# Mutating a minibinder against the deacylase YbaK

Target, the Cys-tRNA(Pro)/Cys-tRNA(Cys) deacylase YbaK from Rhizobacter sp.: MTEAPQSISFKAMARRQQALAALIMQDQDARALVVLMHGDCKVSTKNLARQIGAKSVEPCTPEMANRHSGYLVGGTSPFGTRRVMPVFIESTILQLPKILINGGRRGYLVGIAPQVCVDLLAARPVQCALTELI

Starting minibinder, 75 residues: MILKGPKGAEIYKEDEEGIKLPAKHDDNARETLLKLFKDLREDLEEEFGDEEEVEAEFNRVYNVVRALFPDFELD

Here is the predicted structure of the unmutated complex.
């Protein structure tokens, strides 16, 4: 029996930091990159830029994110992207036993150990999570 | 046929009420993935009348699965 004692919705799983967002961002030279972040956290673009040696980092528009990744908003995955992009992962995610990330379309999720992102995507740990304000 | 991919990787189809239907890659991973894609195509054909849109949406999921299970093929 692998079924949990209680039913957990997708939103509740995101609150438990098992569900991640894959965010497509770009540096000052418009070079795309992927950030894997807890679904309930924001990215400190200042901290991210410092750690990757960029002058600045900003989120892509939905249109540019689609152009780089091949995915639409709500379905963005770090796997199988149209362009190969460097992948960065919030370091506290690596402490989780399992994560859920988009499977390329809303309603489809991939459950993996976070180490898979390091092994398959060469994801580099970064410390860029912002928690909600008090 | 044994599919090679990360240990314990799972694919879930979430309905609108948040029920998870995991697709495991264990002993029956190929059969599970084939069923996932059969169901996906049926859902897409109900949602979209345009074959080009169906194929684009189908391939987005297929590309993720191929990245995780590079030995998996539909045919």
């Amino acid at each position: 029996m692998t079924e949990a004692p209680q039913s957990i919705s997708f939103k509740a799983m995101a609150r438990r930091q098992q569900a991640l967002a894959a965010l497509i961002m770009q540096d000052q030279d418009a070079r795309a990159l992927v950030v894997l972040m807890h679904g309930d956290c924001k990215v400190s673009t200042k901290n991210l830029a410092r750690q990757i040696g960029a002058k600045s980092v900003e989120p892509c528009t939905p249109e540019m994110a689609n152009r780089h990744s091949g995915y639409l908003v709500g379905g963005t995955s770090p796997f199988g992207t149209r362009r190969v992009m460097p992948v960065f992962i919030e370091s506290t995610i690596l402490q989780l036993p399992k994560i859920l990330i988009n499977g390329g379309r809303r309603g489809y999720l991939v459950g993996i150990a976070p180490q898979v992102c390091v092994d398959l995507l060469a994801a580099r740990p970064v410390q860029c999570a912002l928690t909600e304000l008090i | 046929m044994i599919l090679k991919g990360p240990k314990g990787a799972e694919i879930y189809k979430e309905d609108e009420e948040g029920i998870k239907l995991p697709a495991k890659h264990d002993d029956n991973a190929r059969e599970t993935l084939l069923k996932l894609f059969k169901d996906l195509r049926e859902d897409l054909e109900e949602e979209f009348g345009d074959e080009e849109e169906v194929e684009a949406e189908f391939n987005r999921v297929y590309n993720v699965v191929r990245a995780l299970f590079p030995d998996f093929e539909l045919d």

The site centres on a YbaK strand running from Y108 to I112. Binder strand 1 pairs with it, as E10, Y12 and E14 form backbone hydrogen bonds with target G111, L109 and G107. Binder helix 1 covers target Y108, helix 2 lies across loops bearing target Y71 and F79, and each helix offers a glutamate to target R105.

All structures here are predictions, and every outcome is computed from the modelled interface rather than measured. Each round mutates the working design, the highest-ranked binder so far, and is compared with it. Residues belong to the binder unless marked as the target's.

## Strand 1 and its flanking loops

Round 1 makes A9V, and the predicted effect is positive. In the loop before strand 1, A9 only grazes target G111 and I112, whereas valine settles against I112. The branched side chain probably covers that hydrophobic residue better. Nearby, target K98 gains a hydrogen bond from the G8 backbone and loses one from Y12, while L36 and L68 give up some packing. A9V enters the working design.

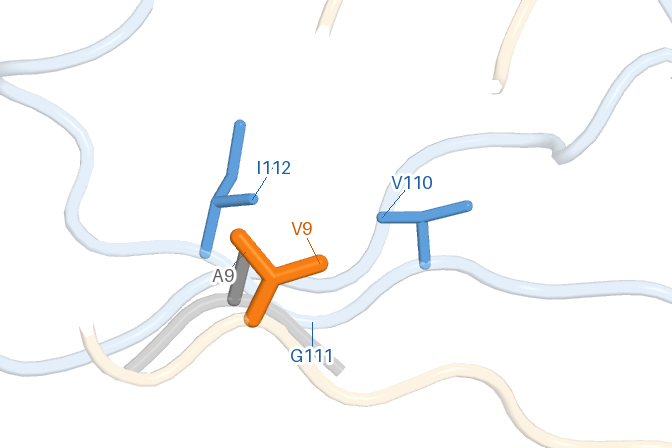
A9V beside target V110, G111 and I112, with the old side chain gray, the new one orange and target residues blue. Throughout, dashed lines are the polar contacts of just the one model drawn; some don't hold up in repeat predictions, and the text doesn't count them.

Round 2 tries K13R/N63L, which ranks lower. Arginine keeps the lysine's contact with target Y108 and adds a hydrogen bond to it. On helix 2, N63 rests against target G80, but leucine only skims G80 and Y71. The looser fit there may outweigh the new bond, though neither mutation is tested alone.

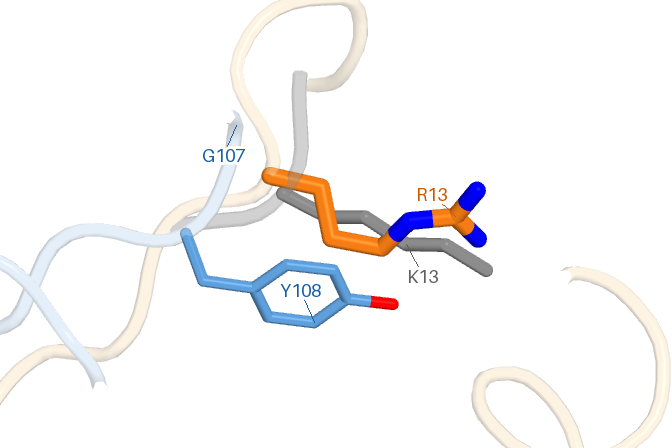
K13R with target G107 and Y108.

With K13L alone in round 3, the binder is predicted to bind worse. Leucine lies against target Y108 just as lysine does, so the local contacts do not explain the drop. Elsewhere I19 gains target F10, but G8 loses its hydrogen bond to target K98 and Y12 parts from target M13, perhaps reflecting a small shift of the strand.

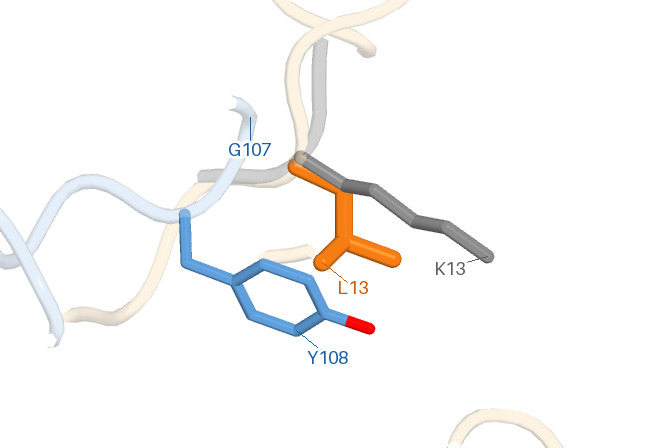
K13L with target G107 and Y108.

Round 4, E16D, leaves the ranking about where it is. This loop position makes no lasting contact with the target as either glutamate or aspartate, so shortening the acid presumably matters little. E16 stays.

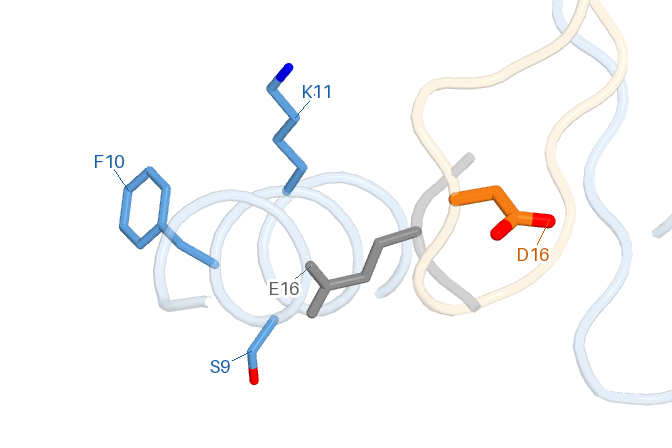
E16D with target S9, F10 and K11.

Y12K/E16V, in round 5, is less likely to bind, by the model. Y12 sits among target F10, M13, L100 and L109 and pairs with the L109 backbone. Lysine loses all of this and brings its positive charge close to target K98, while V16 merely brushes target L109. Lost packing and charge repulsion at position 12 are the likelier causes, although the pair is not separated.

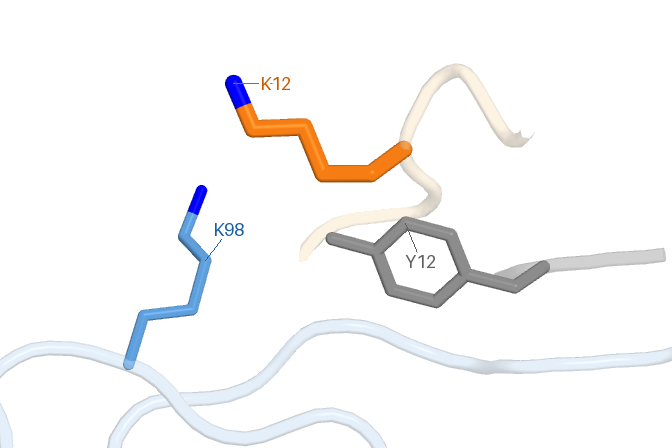
Y12K near target K98, with the old binder laid onto the new pose.

## Helix 2 and the neighbouring strand

Round 6 introduces V64Y, and the design ranks far lower. V64 fits against target Y71 and G103. Tyrosine reaches further, hydrogen bonding to target S77 and the N102 backbone and touching F79, G104 and V110. However, it gives up target Y71, and R60 and N63 lose target L72 and G80, respectively. The ring seems too large to fit without disturbing the helix, so its extra contacts bring no net benefit.

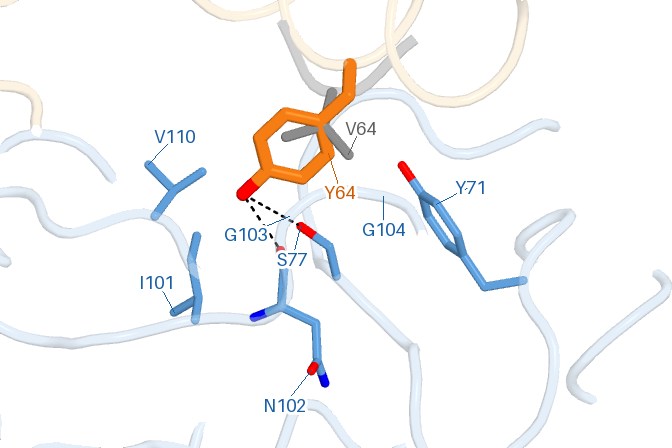
V64Y among target Y71, S77, N102, G103, G104 and V110.

In round 7, E16A has essentially no predicted effect. Neither side chain engages the target steadily. Together with E16D, this suggests that the interface depends on neither the length nor the charge of residue 16. The working design is unchanged.

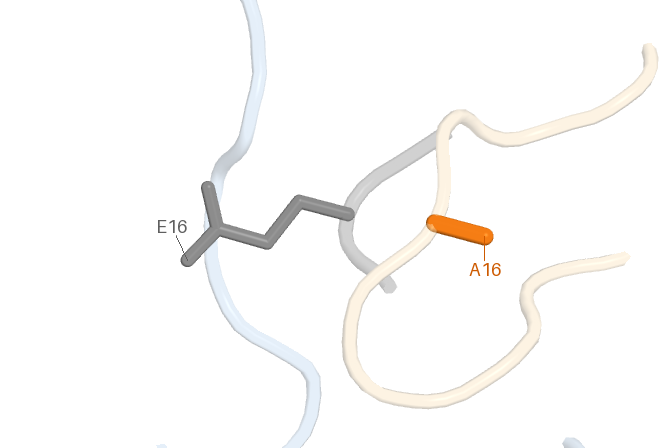
E16A, with the old binder laid onto the new pose and no target residue near enough to draw.

Round 8 combines E10S/R60I and is predicted to bind much worse. Serine keeps the backbone pairing with target G111 but replaces the E10 salt bridge to target K98 with a hydrogen bond. Isoleucine still touches target Y71 and G104, yet lacks the arginine's hydrogen bond to the target G70 backbone and its contact with L72. Both mutations remove a long, charged side chain, and either could account for the fall.

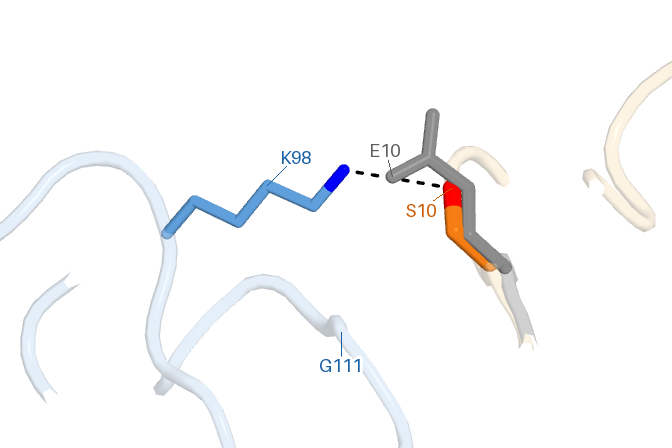
E10S with target K98 and G111.

For E14S/E16N/V61K/L68M in round 9, the predicted effect is strongly negative. In the working design, E14 contacts target F10 and G107, V61 meets target R105, and L68 meets target F79. The variant cannot be placed reliably on YbaK, so its contacts are unknown. A lysine at 61 might be repelled by target R105, but that is a guess among simultaneous changes.

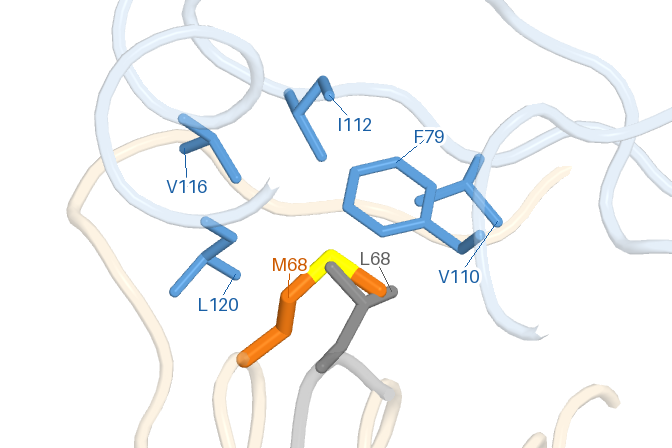
L68M with target F79, V110, I112, V116 and L120.

Round 10 tests E57A/R60I, which the model finds far less likely to bind. The mutations remove the acid that pairs with target R105 and the arginine that bonds to the target G70 backbone, and no dependable binding arrangement emerges. R60I now features in two large drops, which suggests that the arginine helps anchor helix 2, though it is accompanied both times.

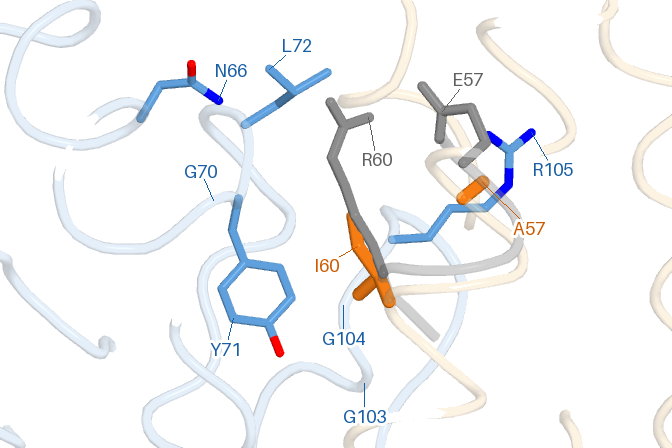
E57A/R60I laid onto the earlier design's pose, near target G70, Y71, L72, G104 and R105.

Round 11 brings E57Y/A67T and a much lower rank. Tyrosine cannot replace the E57 salt bridge to target R105. Threonine adds a branched side chain, less suited to helices, where the small A67 meets target F79. Either could be harmful, but the variant's placement is too uncertain to tell.

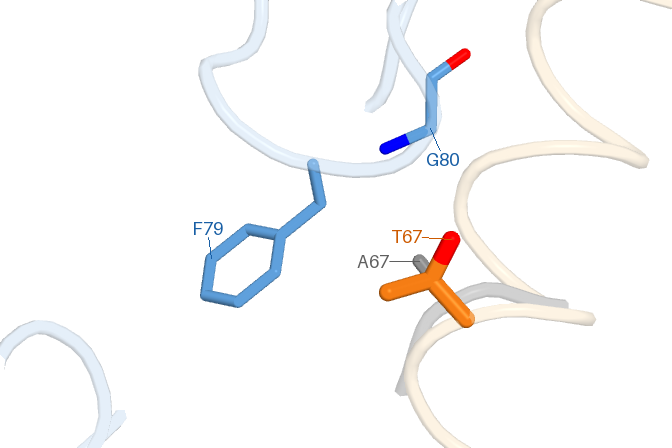
A67T with target F79 and G80.

## The binder's sheet and the surface around target Y108

In round 12, K13L/P22V is predicted to bind better. L13 takes over the lysine's contact with target Y108, and position 22 on strand 2 has no stable target contact before or after. L36 and V61 now also close onto target Y108 and V64 reaches target F79, though Y12 loses its packing with target L109.

Since K13L alone ranks lower on the same background, P22V makes the difference, by itself or in partnership with leucine. Valine suits a strand better than proline and may help indirectly through the binder's fold. Both mutations are carried forward.

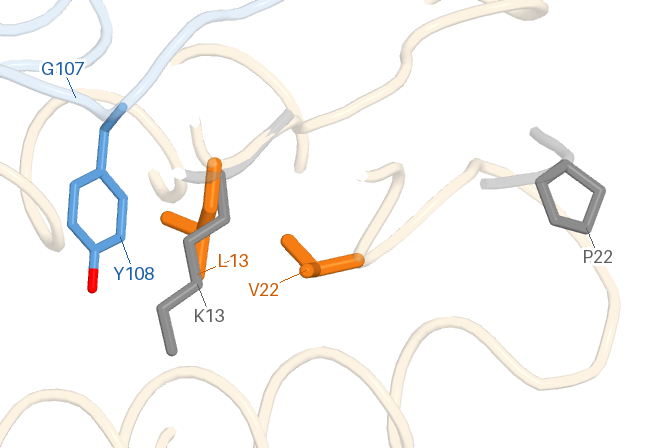
K13L/P22V with target G107 and Y108.

Round 13 makes V9Y/V61M, with a large negative predicted effect. Tyrosine loses the valine's close fit to target I112 and only glances off it and G111. Methionine retains target R105 and Y108, but L36, R60 and V64 lose contact with target Y108, G104 and F79, respectively. Extra bulk at one or both sites may be loosening the surrounding interface.

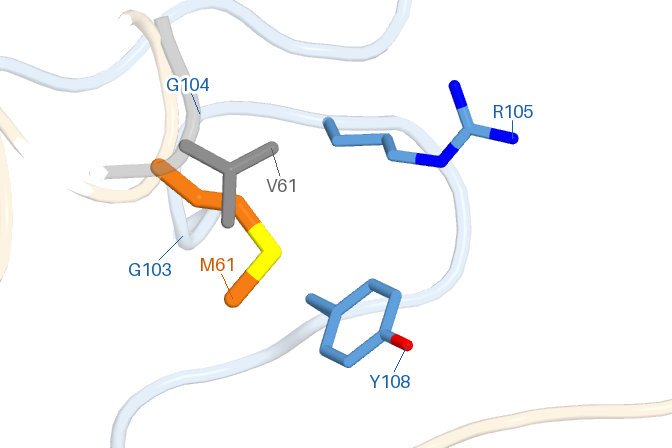
V61M with target G103, G104, R105 and Y108.

I11F/I19M/N28K/T32K, in round 14, is more likely to bind, by the model. Where I11 hardly reaches target L109, phenylalanine rests on target V110. On strand 2, methionine extends the I19 contact with target L109 to include F10 and L100. Positions 28 and 32 on helix 1 form no persistent target contacts, and V64 lets go of target F79. Fuller hydrophobic coverage on both faces of the target strand is a plausible reason, but no single mutation can be credited. All four join the working design.

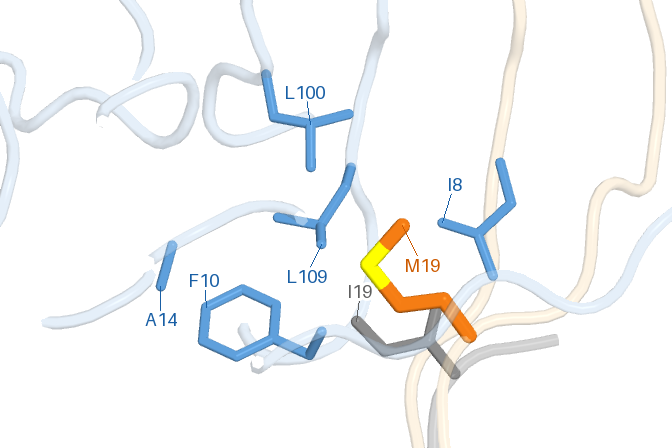
I19M with target I8, F10, A14, L100 and L109.

Round 15 tries L40V/E57K, and predicted binding is worse. Valine preserves the leucine's contact with target Y108. Lysine ends the salt bridge to target R105 and makes only marginal contact with it and L72. Meanwhile R60 trades packing with target L72 and G104 for G70, and V61 loses target Y108. Reversing the charge near an arginine is the more obvious suspect, though the smaller residue at 40 may contribute.

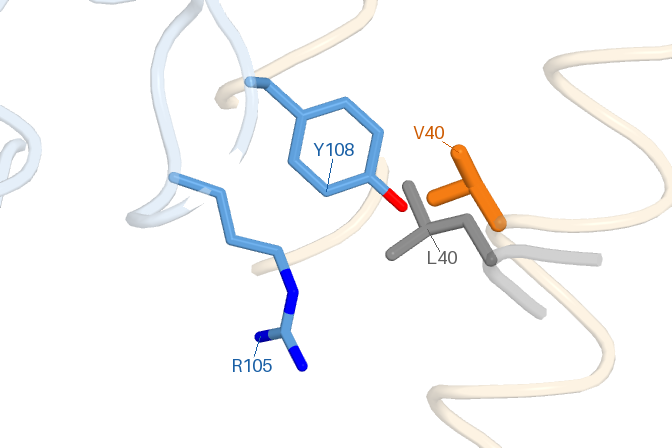
L40V with target R105 and Y108.

With Y12W in round 16, the design ranks about the same. Tryptophan keeps the backbone hydrogen bond to target L109 and shifts the side-chain contact from target L100 to L109. One hydrophobic contact apparently substitutes for another, and Y12 is retained.

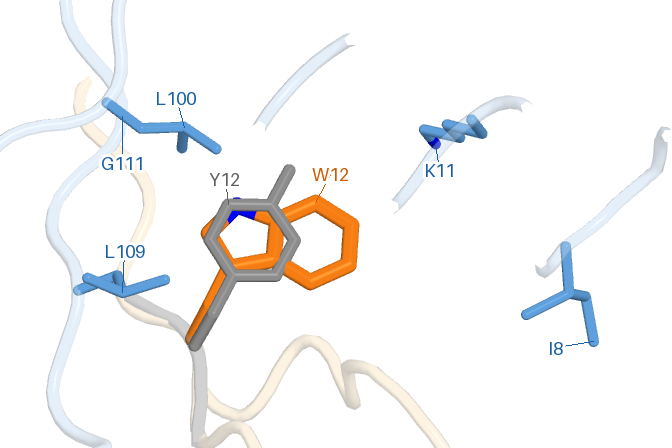
Y12W with target I8, K11, L100, L109 and G111.

## The whole interface

The best design overall comes from round 14 and carries A9V/I11F/K13L/I19M/P22V/N28K/T32K. It ranks far above the start, and its interface is predicted with confidence.

Final sequence: MILKGPKGVEFYLEDEEGMKLVAKHDDKAREKLLKLFKDLREDLEEEFGDEEEVEAEFNRVYNVVRALFPDFELD

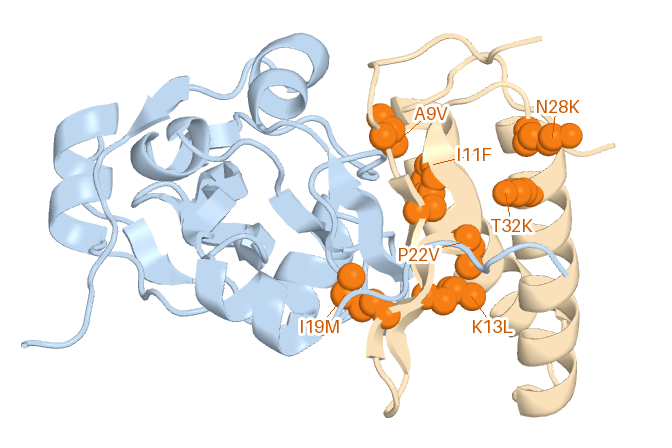
The final complex, with the target pale blue, the binder pale orange and side chains that differ from the start as orange spheres.

The predictions favor a binder that pairs its backbone with target G107, L109 and G111 and surrounds that pairing with hydrophobic side chains. Valine suits position 9 against target I112, and either tyrosine or tryptophan serves at 12. F11 and M19, introduced as part of a group, cover target V110 and the patch of F10, L100 and L109. Target Y108 is enclosed by L13, L36, L40 and V61, with leucine at 13 favored only alongside V22. Position 16 tolerates aspartate or alanine.

Around this core, the higher-ranked designs keep glutamate at 10 for target K98, glutamates at 47 and 57 for target R105, and arginine at 60 for the target G70 backbone. Helix 2 presents compact side chains at 61, 64 and 67.

The clearest thing to avoid, by the model, is a large ring such as tyrosine at 64. Combined mutations also argue, less directly, against lysine facing target K98 or R105, against replacing E57 or R60, and against added bulk at 9, 61 or 67.